# Antibody variants against a bacterial DUF1064 domain-containing protein

The target was a bacterial DUF1064 domain-containing protein: MQIPKGWQTQSKPVARSRQSKYKNKTIECDGLKFDSVKEARRYRELKILERAGEIRELQTQYVFVLAESVRFSNEPRKKPALRYVADFVYIKNGCQVVEDVKSKISRSLAEYRIKKHLMMSVHGIEILEV

The starting antibody Fv, with heavy (HC) and light (LC) chains each numbered sequentially, was: VH: QVQLQESGPGLVKPSETLSLTCTVSGFSVSSFSSHWVRQAPGKGLEWLGVIFPVGGTHYNTPFTSRLTISVDTSKNQFSLKLSSVTAADTAVYYCAREFGQYLDHWGQGTLVTVSS VL: EIVLTQSPDFQSVTPKEKVTITCRASQSVYKGLHWYQQKPDQSPKLLIKHISQLDSGIPSRFSGSGSGTDFTLTINSLEAEDAATYYCQQGESLLSTFGQGTKLEIK

Modelled complex:
């Protein structure tokens, strides 16, 4: 079973040993699926700003390439290119803004820190953590 | 609103340096990667290179010794210099903005002819 | 490094026909495959991004599909205004490349 559903922000505590392993609810908004209530809420906030003309060109799940694929001499296959997939990207005051919702960050802490560094060193972009 | 416009001499003598400027409006060059692409008469598109907002550059392999791309954030411009030109460098030169790994906005292009 | 090979190079087509153009990459480009339309004496125009996402204002008769190394641009009911040269482009590598182009003409 997936959580969250709709706009709910609370569910009863459940022992993690068995049930919660396989189910998170996705939230659908404007035909897009989001992994959390927080992501869906942020999307709606950004859509309001876009309609008001405060931001432009809102994109979700936007890909940045950070480094090319590489082959290590002791491995038979290339490692894929390093990518960062941003939750939201848009243009504000002529500048690109990249947002990441904090709940996704906590599950990949070490990986995220490396990608955040490369986003700055390669693209000159500081991620807005919301 | 988003606009890119190439400018520079349309005629360049062989062995000299081709120099073009792309002036942009509606966005900041400090926030987007910027590209140069060219097209020889009757031929396909040829990617030349990119400059990232932090100043890092990547050039198509045949051009690594002759091509320099630079950015001037105070003027909201980026530039191309191609040294030691020959008739083979005659082409329409386009500047373009990258968004999401694709080139979403292009300039109208400027023809540069290399001839004595 | 990443070579994009389009097929066909040229096609003469009748209005209302379905047109298929292919692009093959020499190695996987993940989702970094995009399509452009260029009409005579005009700049290229973004048509489809990330394999299958139509850019804003592009007619629904255009569609894109594929994965990995094999990609297809489809025009389901050709209009006269679709006479143009079509290019695929990969942005997966920091060294971007274009296909050689496919020219469509109206019979």
């Amino acid at each position: 079973m997936q959580i969250p559903k709709g706009w709910q922000t609370q569910s009863k505590p459940v022992a993690r040993s068995r049930q919660s392993k396989y189910k998170n609810k996705t939230i659908e908004c404007d035909g897009l699926k989001f992994d959390s209530v927080k992501e869906a809420r942020r999307y709606r906030e950004l859509k309001i700003l876009e309609r008001a003309g405060e931001i432009r060109e809102l994109q979700t799940q936007y890909v940045f390439v950070l480094a090319e694929s590489v082959r290590f001499s002791n491995e038979p296959r290339k490692k894929p290119a390093l990518r960062y997939v941003a939750d939201f990207v848009y243009i504000k005051n002529g500048c690109q803004v990249v947002e990441d919702v904090k709940s996704k960050i906590s599950r990949s802490l070490a990986e995220y820190r490396i990608k955040k560094h490369l986003m700055m060193s390669v693209h000159g972009i500081e991620i807005l953590e919301v | 609103q988003v606009q890119l416009q190439e400018s520079g001499p349309g005629l360049v003598k062989p062995s000299e340096t081709l120099s073009l400027t792309c002036t942009v409006s509606g966005f900041s060059v400090s926030s987007f990667s910027s590209h140069w692409v060219r097209q020889a008469p009757g031929k396909g598109l040829e990617w030349l290179g990119v400059i990232f907002p932090v100043g890092g550059t990547h050039y198509n392999t045949p051009f690594t010794s002759r091509l320099t791309i630079s950015v001037d954030t105070s003027k909201n411009q980026f530039s191309l210099k191609l040294s030691s030109v020959t008739a083979a460098d005659t082409a329409v030169y386009y500047c373009a903005r990258e968004f999401g790994q694709y080139l979403d906005h292009w300039g109208q292009g400027t023809l540069v002819t290399v001839s004595s | 490094e990443i070579v994009l090979t389009q097929s066909p190079d040229f096609q003469s087509v009748t209005p209302k026909e379905k047109v298929t153009i292919t692009c093959r990459a020499s190695q996987s480009v993940y989702k970094g495959l995009h399509w452009y339309q260029q009409k005579p004496d005009q700049s290229p125009k973004l048509l489809i991004k990330h394999i299958s996402q139509l850019d804003s204002g592009i007619p629904s008769r255009f569609s894109g599909s594929g994965s990995g190394t094999d990609f297809t641009l489809t025009i389901n009911s050709l209009e006269a205004e679709d006479a143009a040269t079509y290019y695929c482009q990969q942005g997966e590598s920091l060294l971007s490349t274009f296909g050689q182009g496919t020219k469509l003409e109206i019979k």

All structures and outcomes here reflect a computed picture of the interface, and none was measured at the bench.

## The heavy-chain loops and the target strands

The first variant carried HC F99I, replacing a CDR-H3 phenylalanine that lay against target Glu57, Val89 and Gln96. Its predicted affinity stood below that of the starting design, which remained the parent. No reliable pose emerged, so the contacts offered no explanation.

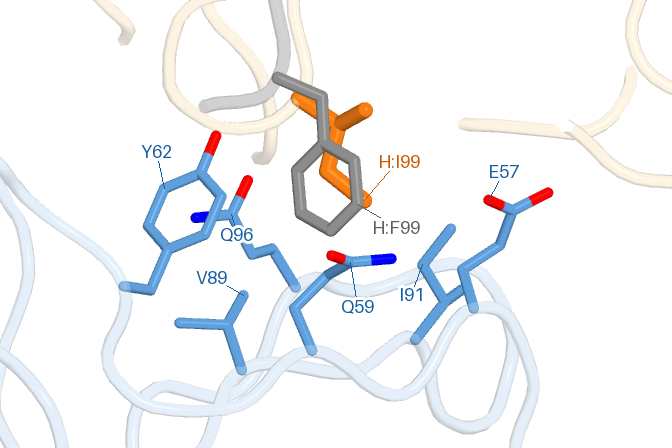
HC F99I, with the old side chain in gray, the new one in orange, and target residues including Glu57, Val89 and Gln96 in blue. Each close-up shows one of several predicted models, with close polar atoms joined by dashes; some don't hold up in repeat predictions, and the text doesn't count them.

Next, HC S31M was paired with HC G100E. In CDR-H1, Ser31 had touched target Cys95 and hydrogen-bonded to the Gln96 backbone, while the HC Gly100 backbone had bonded to target Tyr62. Introducing the pair sharply decreased the computed affinity. The variant could not be placed with confidence, and neither mutation could be blamed alone.

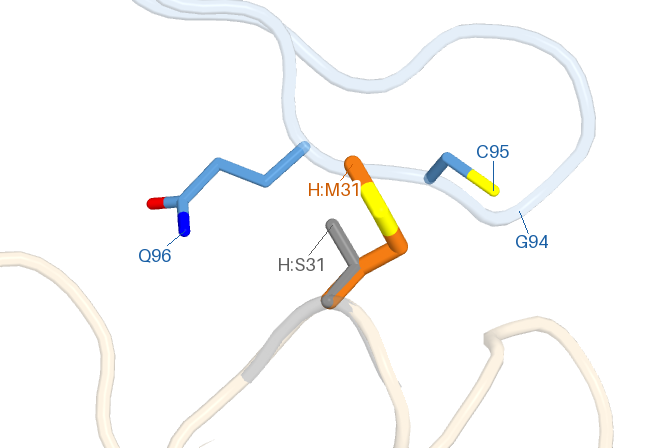
HC S31M near target Gly94, Cys95 and Gln96, with the variant laid onto the parent's pose.

HC F32R put an arginine where a ring had rested on target Ile91, Cys95 and Gln96. In the modelled complex, this variant bound less favorably than the parent. Its pose was uncertain, though a charge may have been awkward to accommodate against this partly nonpolar patch.

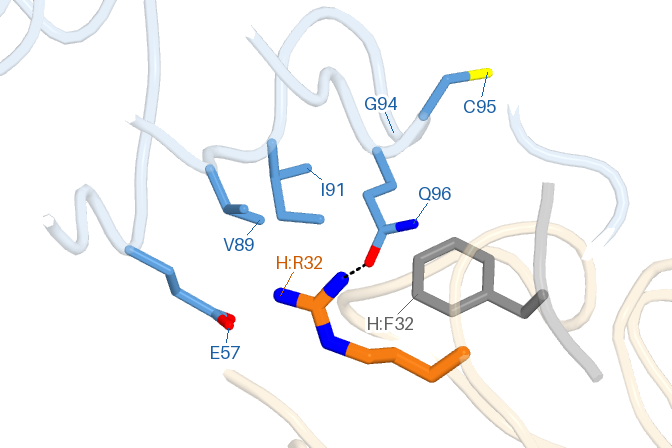
HC F32R beside target Ile91, Cys95 and Gln96.

HC F27N changed a CDR-H1 residue that only grazed target Gly94. Afterward, the binder showed a predicted loss in affinity and had no dependable pose. So faint a contact hardly explained the loss; perhaps the phenylalanine supported the loop itself, as it often does in antibodies.

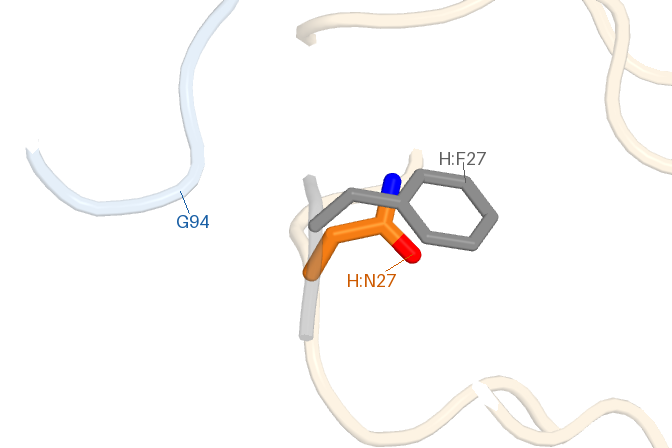
HC F27N near target Gly94.

HC G100L added a side chain where glycine had offered just its backbone hydrogen bond to target Tyr62. This was a predicted gain for binding, and the variant became the parent. The leucine kept that bond and settled against target Gln59, Tyr62, Phe64 and Val89, probably covering nonpolar surface that glycine could not. The pose also shifted around target Glu57: LC Lys49 formed a salt bridge with it, and LC Asp55 replaced HC Asp104 as its like-charged neighbor.

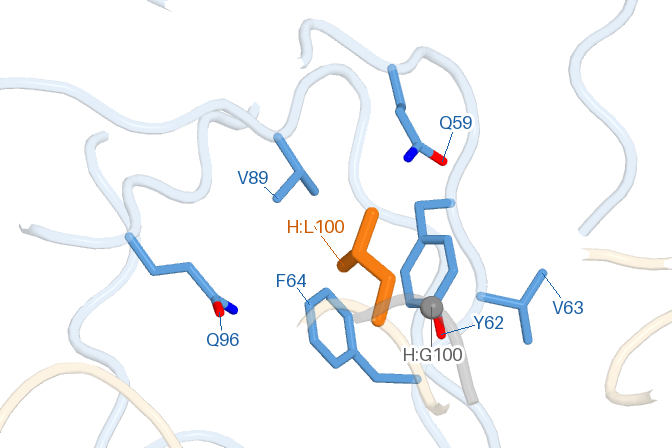
HC G100L among target Gln59, Tyr62, Phe64 and Val89.

## CDR-L2 and CDR-H3 around target Glu57 to Tyr62

LC Q53I altered a CDR-L2 glutamine that brushed target Gln59. Predicted affinity stood about level with the parent's, and the mutation was not kept. The isoleucine found no lasting contact, suggesting that this position contributed little in that pose.

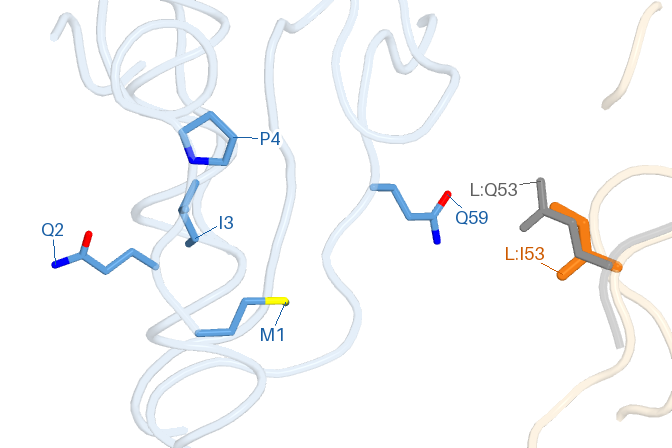
LC Q53I with target Gln59 and the N-terminal residues Met1 to Pro4.

HC Q101L replaced a glutamine in light contact with target Tyr62 and Val63. Introducing it decreased the modelled affinity. The leucine did lie against Tyr62, but the pose moved: HC Ser31 lost its bond to target Gln96, HC Phe99 left target Val89, and HC Leu100 left target Phe64. Those losses apparently outweighed the local packing.

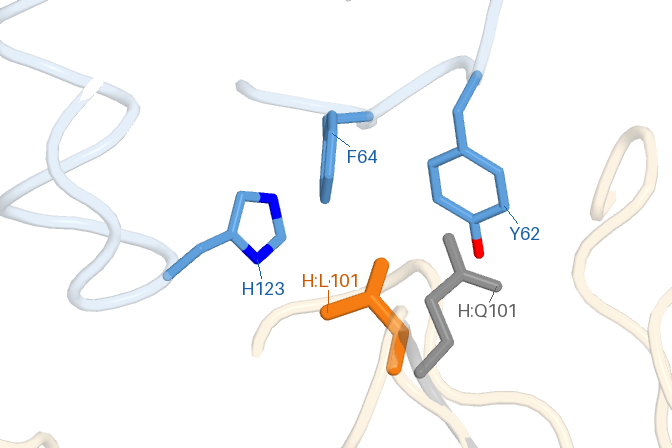
HC Q101L near target Tyr62, Phe64 and His123, with the parent laid onto the variant's pose.

HC F99I was then made in the parent carrying HC Leu100, where the phenylalanine contacted target Glu57, Val89, Ile91 and Gln96. In the modelled complex, the variant bound far more favorably, and it became the parent. The isoleucine retained only Ile91, but in a shifted pose HC Leu100 gained packing against target Ile91 and Gln96 and a backbone hydrogen bond to Gln96. Meanwhile, HC Ser31 released target Cys95 and Gln96, and HC Phe32 released Ile91.

The same mutation had been unfavorable beside HC Gly100. A plausible reading is that removing the ring paid off only when a neighboring leucine could use the room.

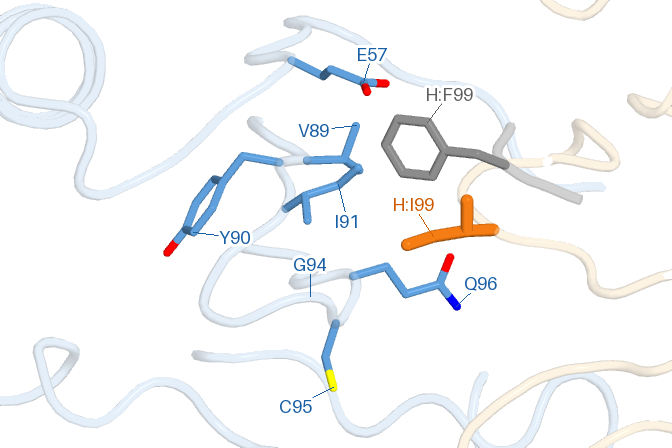
HC F99I in the HC Leu100 background, with target Glu57, Val89, Ile91 and Gln96.

HC Y102W exchanged a tyrosine hydrogen-bonded to target Glu57 for a bulkier ring. The binder then showed a large loss in predicted affinity. Tryptophan merely skimmed target Glu57 and Gln59, and the altered pose brought like charges together, HC Arg97 near target Arg56 and LC Asp55 near Glu57, although LC Lys49 moved clear of Arg56. LC Tyr30 also lost target Val63, and LC Lys31 lost its bond to the target Thr60 backbone. The site seemed to need a polar group placed to meet Glu57.

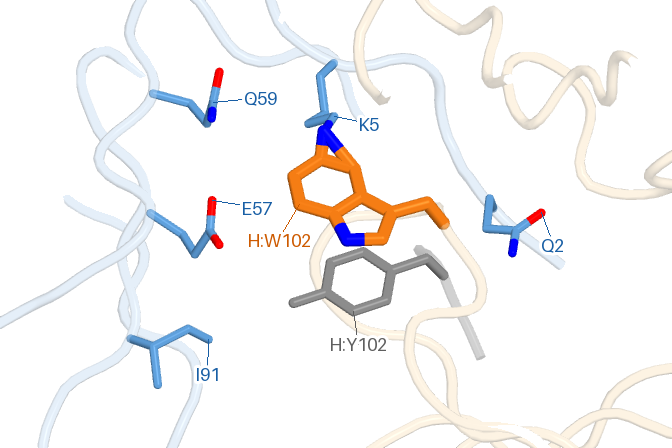
HC Y102W near target Glu57, Gln59 and Ile91.

## The CDR-H3 tip and the surrounding loops

HC L100V came together with LC Y30H. The leucine had contacted target Val89, Ile91 and Gln96, with backbone bonds to Tyr62 and Gln96, and the CDR-L1 tyrosine had leaned on target Val63 and Arg83. The pair was a predicted loss for binding. Valine preserved the backbone bonds but traded Val89 for packing against Tyr62, histidine kept the tyrosine's partners, and LC Lys31 picked up target Tyr62. Valine's shorter reach may have mattered, but the mutations were not tested separately.

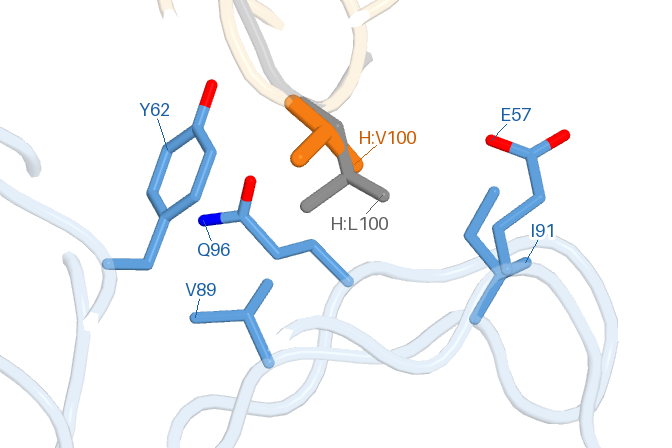
HC L100V among target Tyr62, Val89, Ile91 and Gln96.

HC H58N changed a CDR-H2 residue with no persistent target contact. Computed affinity stood roughly level with that of the parent, which was retained. The asparagine likewise stayed unengaged, as would fit a position outside the working interface.

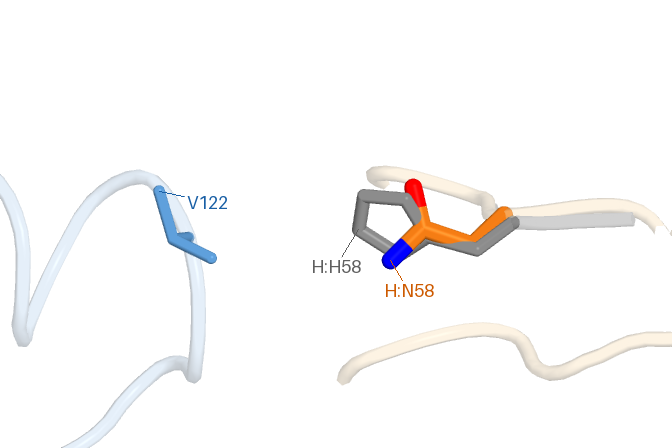
HC H58N with target Val122.

HC F32L replaced a ring that by now rested only on target Cys95. Introducing it left the predicted affinity essentially unchanged, and it was not carried forward. The leucine contacted target Gln96 instead, apparently an even exchange.

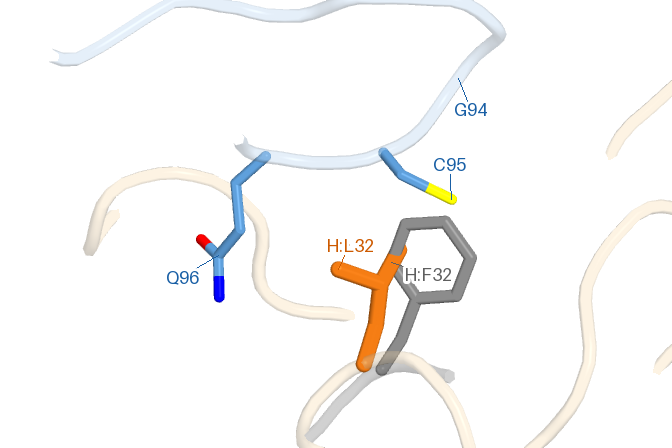
HC F32L beside target Gly94, Cys95 and Gln96.

HC V54G was combined with HC I99L. The CDR-H2 valine had made glancing contact with target Met120, Ser121, Val122 and Gly124, and the isoleucine had sat against target Ile91. In the modelled complex, the variant bound about as favorably as the parent, which stayed. Despite a shift in pose, leucine still met Ile91, while glycine just reached Gly124. The simplest inference is that the useful aliphatic contact survived and the valine had added little.

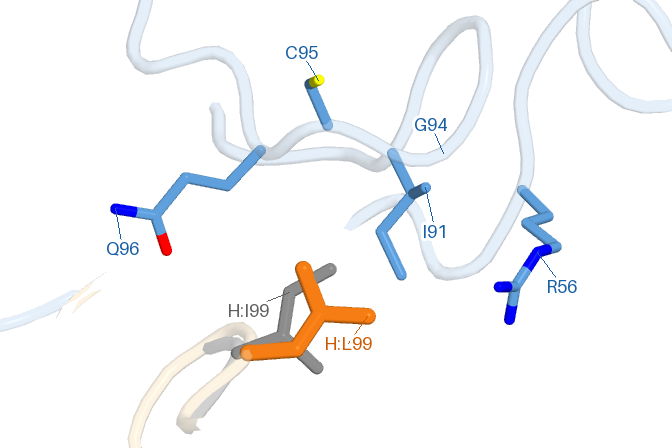
HC I99L near target Ile91, Cys95 and Gln96.

## The charged flanks and the target helix

HC Y102K and LC E92L were made together. The tyrosine had hydrogen-bonded to target Glu57, and the CDR-L3 glutamate had formed a salt bridge with target Arg83. Afterward, the binder showed a predicted gain in affinity and became the parent. Lysine made a salt bridge with Glu57, while leucine gave up Arg83 for target Val63 and Val65. HC Leu100 also reached target Tyr90, and LC Tyr30 hydrogen-bonded to Arg83. Both the charge pairing and the nonpolar packing made chemical sense, but the credit could not be divided.

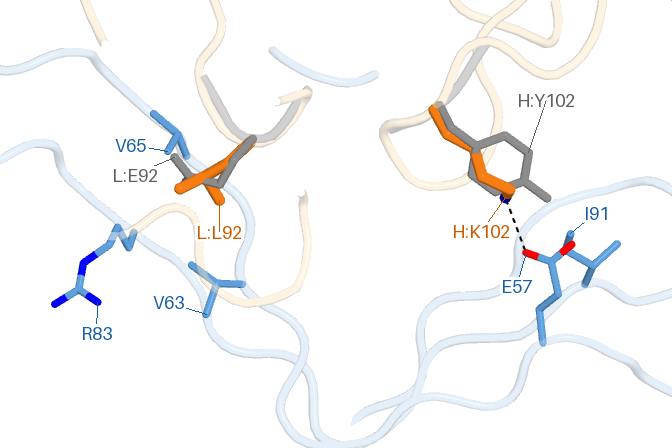
LC E92L and HC Y102K with target Glu57, Val63, Val65 and Arg83.

HC F52G and HC V54L redistributed bulk in CDR-H2, where the phenylalanine had covered Val122 and His123 of the target helix and the valine had only grazed the helix end. The pair was predicted to be about neutral for binding and was not kept. Glycine made no stable contact, but leucine met target Met120, HC Pro53 reached target His123 and Gly124, and LC Leu94 gained target Ala67. These contacts may have offset the loss of the ring and of the bond from LC Tyr30 to target Arg83.

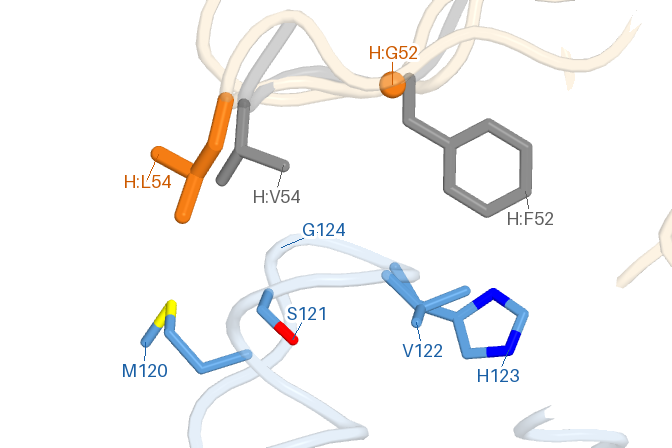
HC F52G and HC V54L beside target Met120 to Gly124.

## The whole interface

The best design carried HC F99I, G100L and Y102K with LC E92L. It had a confidently modelled interface and was predicted to bind far better than the start.

Its sequence was: VH: QVQLQESGPGLVKPSETLSLTCTVSGFSVSSFSSHWVRQAPGKGLEWLGVIFPVGGTHYNTPFTSRLTISVDTSKNQFSLKLSSVTAADTAVYYCAREILQKLDHWGQGTLVTVSS VL: EIVLTQSPDFQSVTPKEKVTITCRASQSVYKGLHWYQQKPDQSPKLLIKHISQLDSGIPSRFSGSGSGTDFTLTINSLEAEDAATYYCQQGLSLLSTFGQGTKLEIK

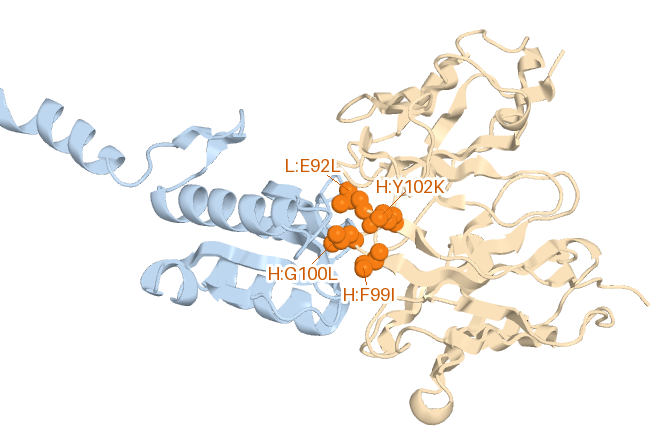
The final complex, with the target in pale blue, the binder in pale orange, and side chains that differ from the start as orange spheres.

The predictions favored an interface centered on CDR-H3. Leucine at HC 100 covered target Val89, Tyr90, Ile91 and Gln96 while its backbone bonded to Tyr62 and Gln96. With that leucine present, HC 99 did better as an aliphatic residue than as phenylalanine. Polar residues suited the next positions: glutamine at HC 101 bonded to target Tyr62 and the Val63 backbone, and lysine at HC 102 joined LC Lys49 in pairing with target Glu57.

The favored light chain put nonpolar side chains over target Val63 and Val65, through LC Tyr30, Leu94 and Leu92, the last tested only alongside HC Lys102. LC Lys31, His50, Gln53 and Ser93 added hydrogen bonds. There appeared to be latitude in CDR-H2, and for leucine at HC 32.

In the backgrounds tested, the predictions argued against tryptophan at HC 102, leucine at HC 101, arginine at HC 32 and asparagine at HC 27, and against pairing HC S31M with HC G100E or HC L100V with LC Y30H. They also disfavored trimming HC Phe99 to isoleucine while HC 100 was still glycine.